The starting design is a 77-residue minibinder against the bacterial histidine biosynthesis bifunctional protein HisIE.

Target sequence: MTLDFDKMDGLLPVVIQDDETQKVLMVGFMNQEAYEKTMLEGIVTFYSRSKQRLWTKGETSGNQLSVVSVAPDCDADSLLVRVVASGPVCHTGSESCFDVHG

Starting binder sequence: QNYYNYMSAPMLRRTVRRLLKLLAAEIRKKSEAVREEVEEEFRSLVAEFRNMPDDAEALNRLLQKVVALLRYVRRRQ

The two are predicted to dock like this:
């Protein structure tokens, strides 16, 4: 299966979902290099649009996202990645970047 | 089903190894009672991993067992 990076100018939108709770933890982007690094290492690496470089989630904090499943959508232009998180995901300290209680 | 999981056997093996290390660290943080409760199952998972061939289906089944125990341990005091 070939992922469609061309639709978004070299970027693939990626939804990160907690494997246990099924909560969406965050949404980000991968370019080809970020995707390949993620698939090689089993830890989520994003492409930072603002910094224009790869960003491995949790590299500094130690709160890495270990990939447990990977599934493209039907058009192969987005990616659902289920993970086990080592700790809090959001920079605010909450479990999810969409956690309104946290 | 495994049909929809795009993880290769090498990627699965790397993930299981990583999660076993995380699981060990989580167990060490728990009370002695919890550590004793899960010790046999944890050792069994490690032994299964050490003997695991490069078989994506088998590795995925092991991954699910490791994740399940990790979930259990995280909920305990």
């Amino acid at each position: 299966m070939t992922l469609d990076f061309d639709k978004m100018d070299g970027l693939l939108p990626v939804v990160i979902q907690d494997d246990e709770t099924q909560k969406v933890l965050m949404v980000g982007f991968m370019n080809q290099e970020a995707y390949e690094k993620t698939m090689l290492e089993g830890i989520v690496t994003f492409y930072s649009r603002s910094k224009q470089r790869l960003w491995t989630k949790g590299e500094t904090s130690g709160n890495q996202l270990s990939v447990v499943s990977v599934a493209p959508d039907c058009d192969a232009d987005s990616l659902l990645v289920r993970v086990v998180a080592s700790g809090p995901v959001c920079h605010t300290g909450s479990e999810s970047c969409f956690d309104v209680h946290g | 089903q495994n049909y929809y999981n795009y993880m290769s056997a090498p990627m699965l093996r790397r993930t299981v190894r990583r999660l076993l290390k995380l699981l060990a660290a989580e167990i060490r943080k728990k009370s002695e009672a919890v550590r004793e409760e899960v010790e046999e199952e944890f050792r069994s998972l490690v032994a299964e991993f050490r003997n695991m061939p490069d078989d994506a289906e088998a590795l995925n089944r092991l991954l699910q067992k490791v994740v399940a125990l990790l979930r259990y341990v995280r909920r305990r005091q």

Every structure and effect on binding described here comes from computation, not from measurement.

The binder's N-terminal loop lies along a target strand, where binder Tyr6 pairs backbone to backbone with target Val70. In helix 1, Arg14, Thr15 and Arg18 hydrogen-bond to the backbone of target Leu40, Val67 and Glu41, respectively, and Leu19 rests against target Val84. Helix 3 covers target Val68 and Val84, and its Arg75 forms a salt bridge with target Glu20. Each mutant is built on and compared with the current lead, initially this design.

## Mutant 1: T15R

T15R is expected to hurt binding. Binder Thr15 hydrogen-bonds to the backbone of target Val67. The much longer arginine may not fit among its present neighbours, but the mutant cannot be placed reliably enough to tell.

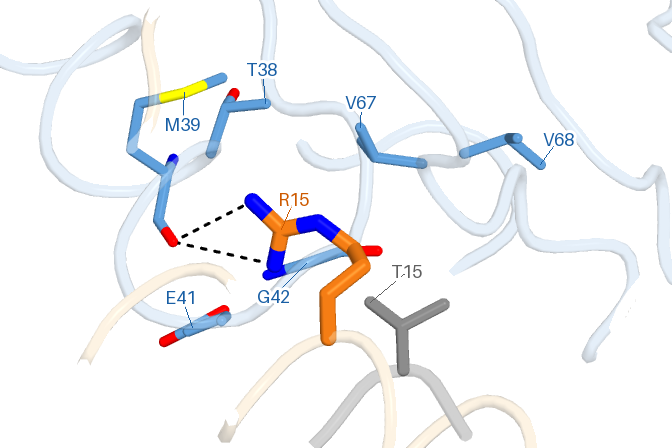
T15R near target Met39, Gly42 and Val67, with the old side chain gray, the new one orange and target residues blue. In every panel, a dashed line is a polar contact in that particular model; the description keeps to bonds found in a majority of the models.

## Mutant 2: M7F+L19Y

Predicted affinity falls sharply with M7F+L19Y. Binder Met7 lies across target Val67, Val68 and Ser69, and binder Leu19 meets target Val84. Two rigid rings may crowd these sites, though the mutant's position is uncertain and neither edit can be singled out.

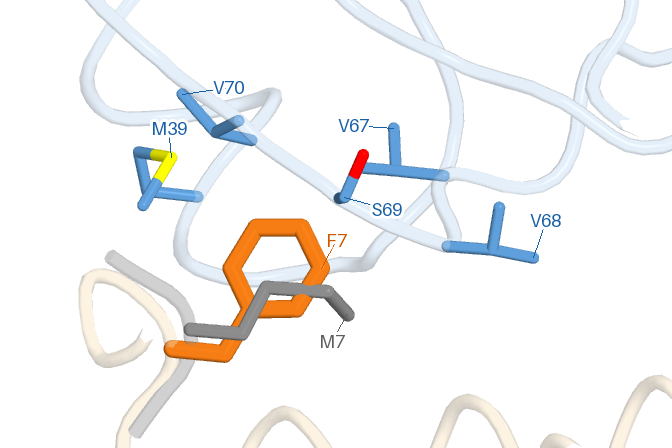
M7F, overlaid on the lead's pose, beside target Met39 and Val67 to Val70.

## Mutant 3: Y6F

Y6F leaves predicted binding about the same and is not kept. Phenylalanine retains the backbone pairing with target Val70 and the contact with Pro72, and also leans on target Leu3 and Val70. The hydroxyl appears dispensable in this design.

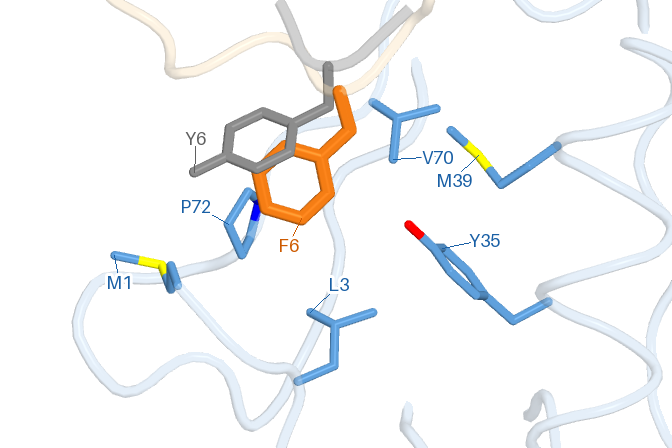
Y6F among target Leu3, Val70 and Pro72.

## Mutant 4: M7W

The predicted effect of M7W is negative. No dependable binding arrangement emerges, but the flexible methionine plausibly follows target Val67 to Ser69 more easily than a broad indole can.

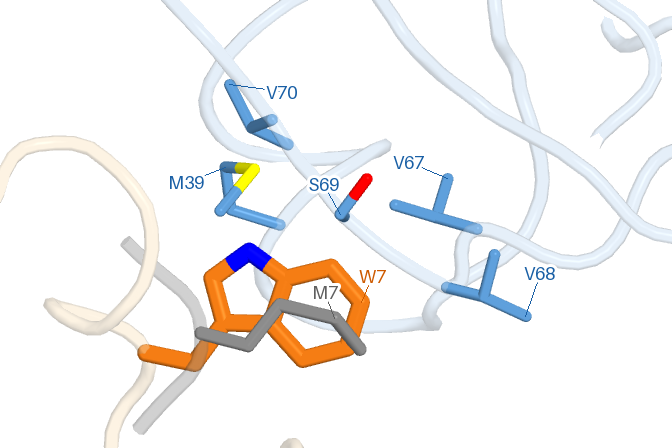
M7W beside target Met39 and Val67 to Val70.

## Mutant 5: L19F+Q64Y

L19F+Q64Y is predicted to boost binding and becomes the current lead. Where binder Leu19 reaches only target Val84, Phe19 also covers Ser66, Val67 and Val68. Binder Tyr64 meets target Val68, whereas the glutamine has no lasting contact. The rings probably bury more of this valine-rich patch, though their shares cannot be separated.

Elsewhere, binder Asn5 gains a hydrogen bond to the target Val68 backbone. Binder Met7 and Met11 lose touch with target Val68 and Val67, respectively, and binder Arg18 loses its bond to target Glu41.

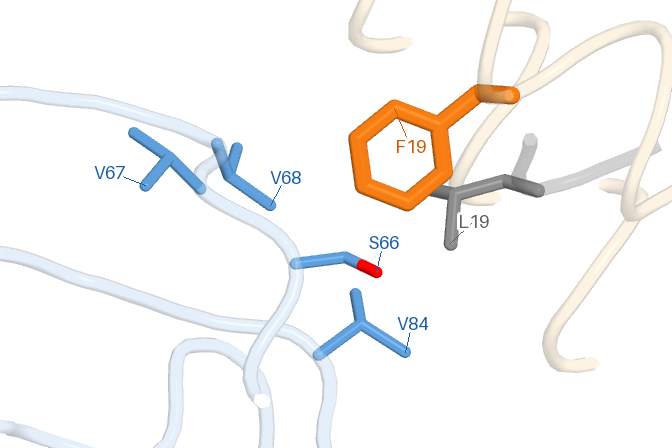
L19F against target Ser66, Val67, Val68 and Val84.

## Mutant 6: R71S+R75K

By the model, R71S+R75K is far less likely to bind. Binder Arg71 and Arg75 form salt bridges with target Asp19 and Glu20, respectively. The mutant has no trustworthy placement, but serine removes one charge and lysine offers fewer hydrogen-bonding options, which probably weakens the pairing with this acidic loop.

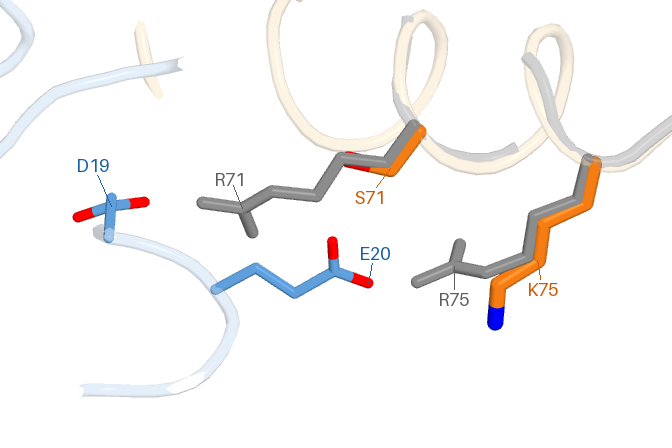
R71S+R75K, overlaid on the lead's pose, opposite target Asp19 and Glu20.

## Mutant 7: N5M+R18L

N5M+R18L is predicted to diminish binding greatly. Binder Asn5 hydrogen-bonds to the backbone of target Val68 and Val70, while binder Arg18 rests on target Ile43. Methionine cannot reproduce the amide's bonds, a plausible cause, although the mutant's contacts are unresolved and the leucine may contribute.

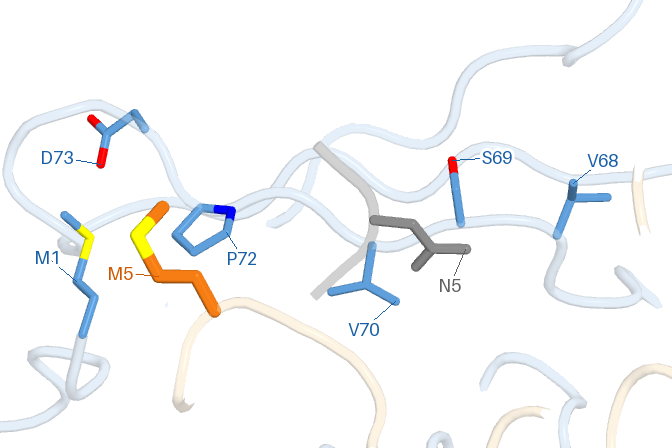
N5M, overlaid on the lead's pose, along target Val68, Ser69 and Val70.

## Mutant 8: M11Q+R18N+L63A

With M11Q+R18N+L63A, predicted affinity falls. Binder Gln11 keeps the contact with target Met39, and position 18 trades target Ile43 for a hydrogen bond to the Glu41 backbone. Binder Ala63 no longer reaches target Val68. That lost hydrophobic cover may outweigh the contacts gained by binder Met7 and Arg14, but the edit is not tested alone.

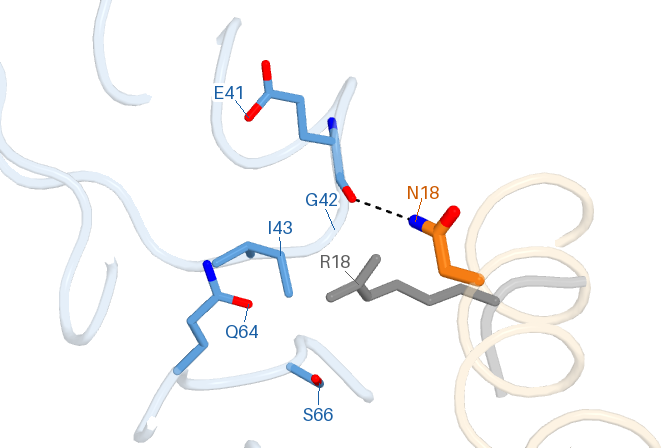
R18N near target Glu41, Gly42 and Ile43.

## Mutant 9: F19Y+R74F

F19Y+R74F is expected to hurt badly. The new geometry is uncertain, and either edit could be responsible. Tyrosine brings a hydroxyl to the mostly nonpolar patch under binder Phe19, and phenylalanine cannot replace the hydrogen bond from binder Arg74 to the target Ala85 backbone.

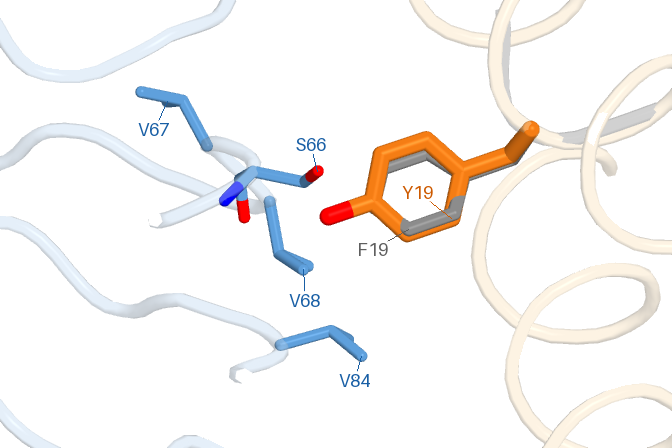
F19Y, overlaid on the lead's pose, against target Ser66 to Val68 and Val84.

## Mutant 10: R18Q+F19L

R18Q+F19L has a strongly negative predicted effect. The model cannot settle on a position for this mutant. Returning to leucine presumably gives up the ring's reach over target Ser66 to Val68, and glutamine may also disturb the contact with target Ile43.

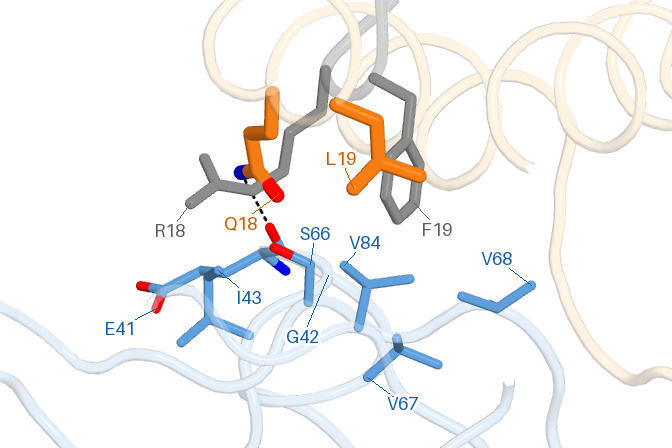
R18Q+F19L facing target Ile43, Ser66 to Val68 and Val84.

## Mutant 11: P10R

Predicted affinity falls steeply with P10R. Binder Pro10 has no stable target contact and the mutant's placement is unreliable, so contacts do not explain the result. Proline may help shape the beginning of helix 1.

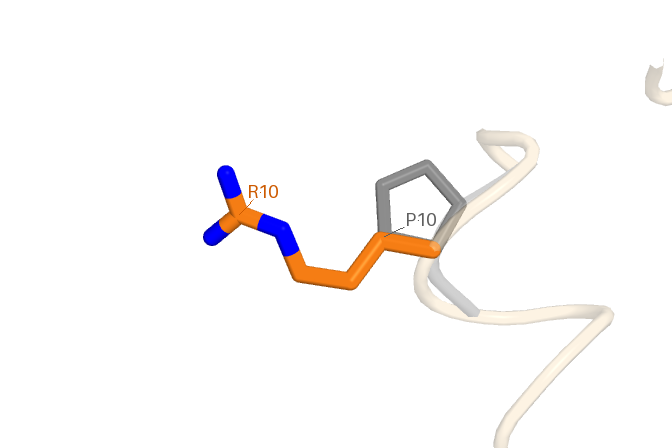
P10R, overlaid on the lead's pose, with no target residue close enough to draw.

## Mutant 12: R14A+T15R+R18N

R14A+T15R+R18N is expected to help, and all three edits carry forward. Binder Thr15 only grazes target Val67 in the lead, whereas Arg15 hydrogen-bonds to the backbone of target Met39 and Leu40 and lies against Gly42 and Val67. Binder Ala14 gives up the bond to target Leu40, and binder Asn18 leaves target Ile43 to brush Glu41.

T15R alone is unfavourable in the starting design, so context matters. Removing two nearby arginines may relieve crowding and repulsion, though Phe19 and Tyr64 are also now in the binder.

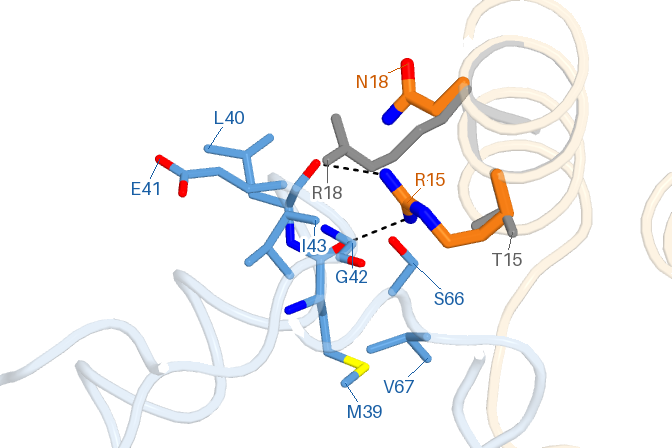
T15R+R18N beside target Met39 to Ile43 and Val67.

## Mutant 13: Y6Q+R15G

Y6Q+R15G makes binding much less likely, by the model. It removes the ring lying against target Leu3, Tyr35, Val70 and Pro72, along with the arginine holding target Met39 and Leu40. No reliable complex is predicted, and both losses may matter.

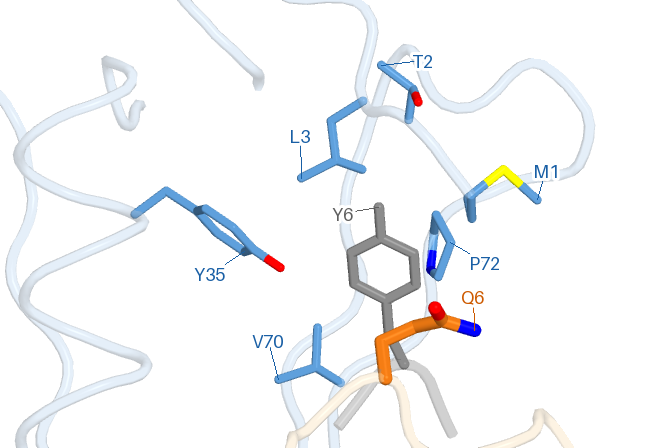
Y6Q among target Leu3, Tyr35, Val70 and Pro72.

## Mutant 14: Y4I+K65R

The predicted effect of Y4I+K65R is positive, making it the current lead. Binder position 4 only skims target Val70 and Ala71 with either residue, and position 65 stays out of steady contact, so the benefit may be indirect. Binder Tyr3 gains a hydrogen bond to target Gln22, while binder Tyr6 picks up target Ala71 and loses its bond to the target Met1 backbone.

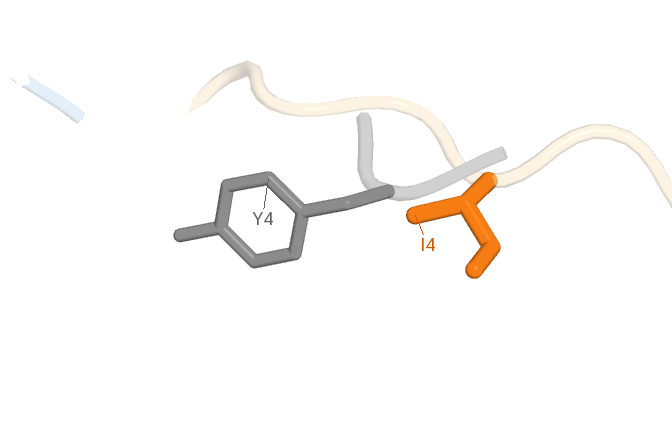
Y4I, with no target residue near enough to show.

## Mutant 15: Y6F

In this lead, Y6F is predicted to diminish binding. Phenylalanine keeps the backbone pairing and the contacts with target Met1, Val70 and Pro72, but loses Ala71. Since the same edit is neutral earlier, the hydroxyl's value seems to depend on how the surrounding loop sits.

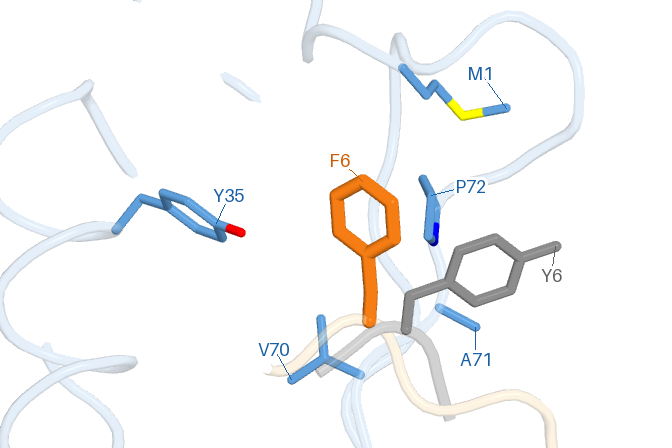
Y6F beside target Met1, Val70, Ala71 and Pro72.

## Mutant 16: L70I

L70I is expected to hurt severely. Binder Leu70 makes only glancing contact with target Val84, and isoleucine loses it. Binder Tyr3 also loses its bond to target Gln22, and binder Arg15 its contact with target Val67. Branching closer to the backbone may disturb the packing of helix 3 and shift the wider interface.

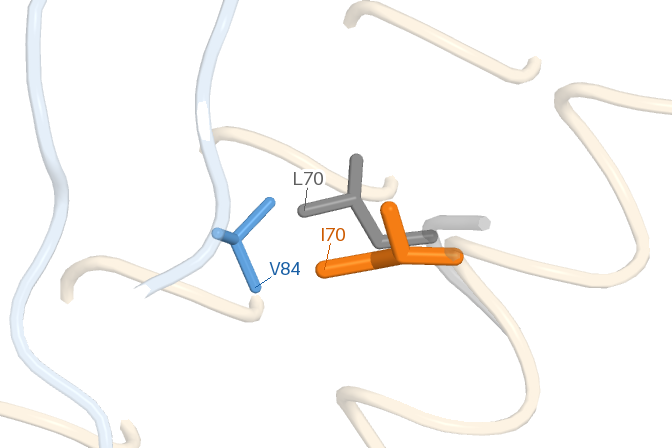
L70I near target Val84.

## Mutant 17: R15N

R15N brings a large fall in predicted affinity. Asparagine hydrogen-bonds to the target Val67 backbone but loses the arginine's bonds to target Met39 and Leu40 and its packing against Gly42 and Val67. It is probably too short to span the target's helix end and strand.

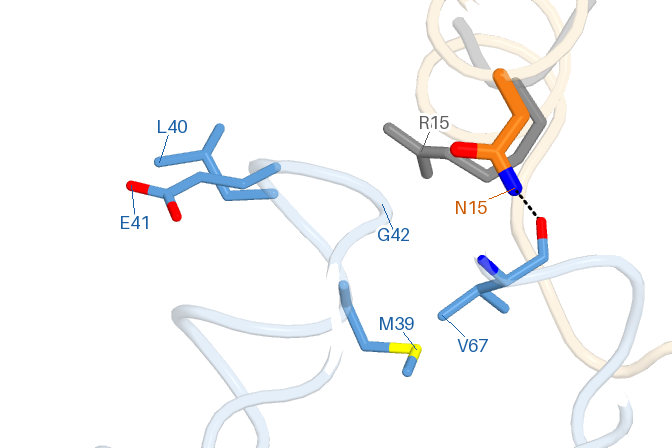
R15N near target Met39, Leu40, Gly42 and Val67.

## Mutant 18: M11E

Predicted affinity rises with M11E, and the edit is kept. Glutamate rests against target Met39 as methionine does, and binder Met7 gains contact with target Ser69. These changes explain little, though the negative charge might steady the arginine-rich helix 1.

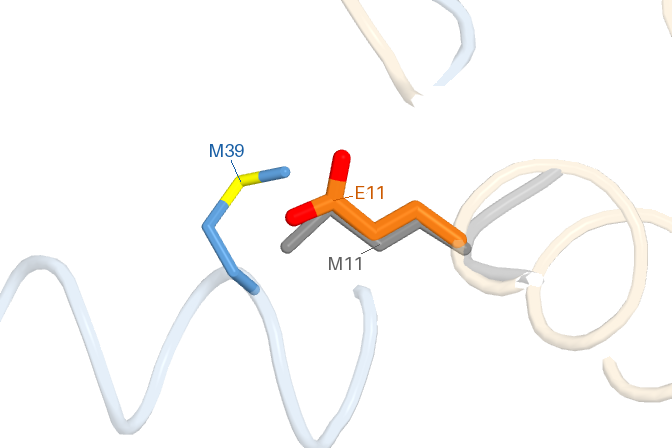
M11E beside target Met39.

## The resulting design

The overall best is mutant 18, which carries Y4I+M11E+R14A+T15R+R18N+L19F+Q64Y+K65R. Its interface is confidently modelled, and it is predicted to bind far better than the start.

Final binder sequence: QNYINYMSAPELRARVRNFLKLLAAEIRKKSEAVREEVEEEFRSLVAEFRNMPDDAEALNRLLYRVVALLRYVRRRQ

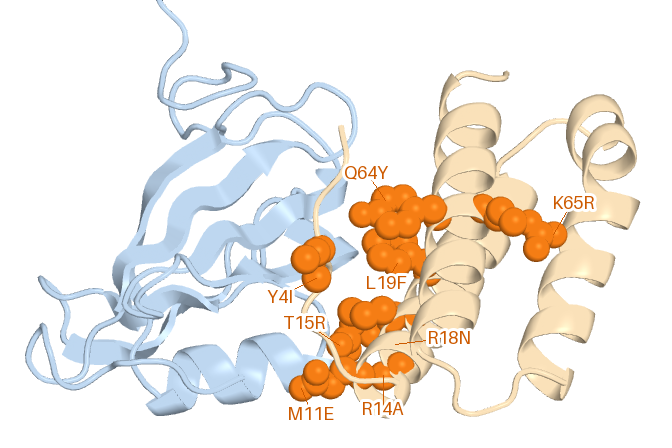
The final complex, with the target pale blue, the binder pale orange and side chains that differ from the start as orange spheres.

## What the target wants

Along the target strand from Val68 to Pro72, the predictions favour a binder loop with a hydrogen-bonding amide at Asn5, tyrosine at position 6 and a flexible Met7. Over target Val68 and Val84, they favour hydrophobic cover from binder Phe19, Leu63 and Tyr64. Around that patch, they favour long, charged side chains: binder Arg15 reaching the backbone of target Met39 and Leu40, with smaller neighbours at 14 and 18 and glutamate at 11, and binder Arg71 and Arg75 facing target Asp19 and Glu20.

Single edits argue against tryptophan at binder position 7, arginine in place of Pro10, shortening Arg15 and isoleucine in place of Leu70. Combined edits suggest, less certainly, avoiding a hydroxyl on the ring at 19, a trimmed Leu63, and the loss of polar contacts from Asn5 or the interface arginines of helix 3.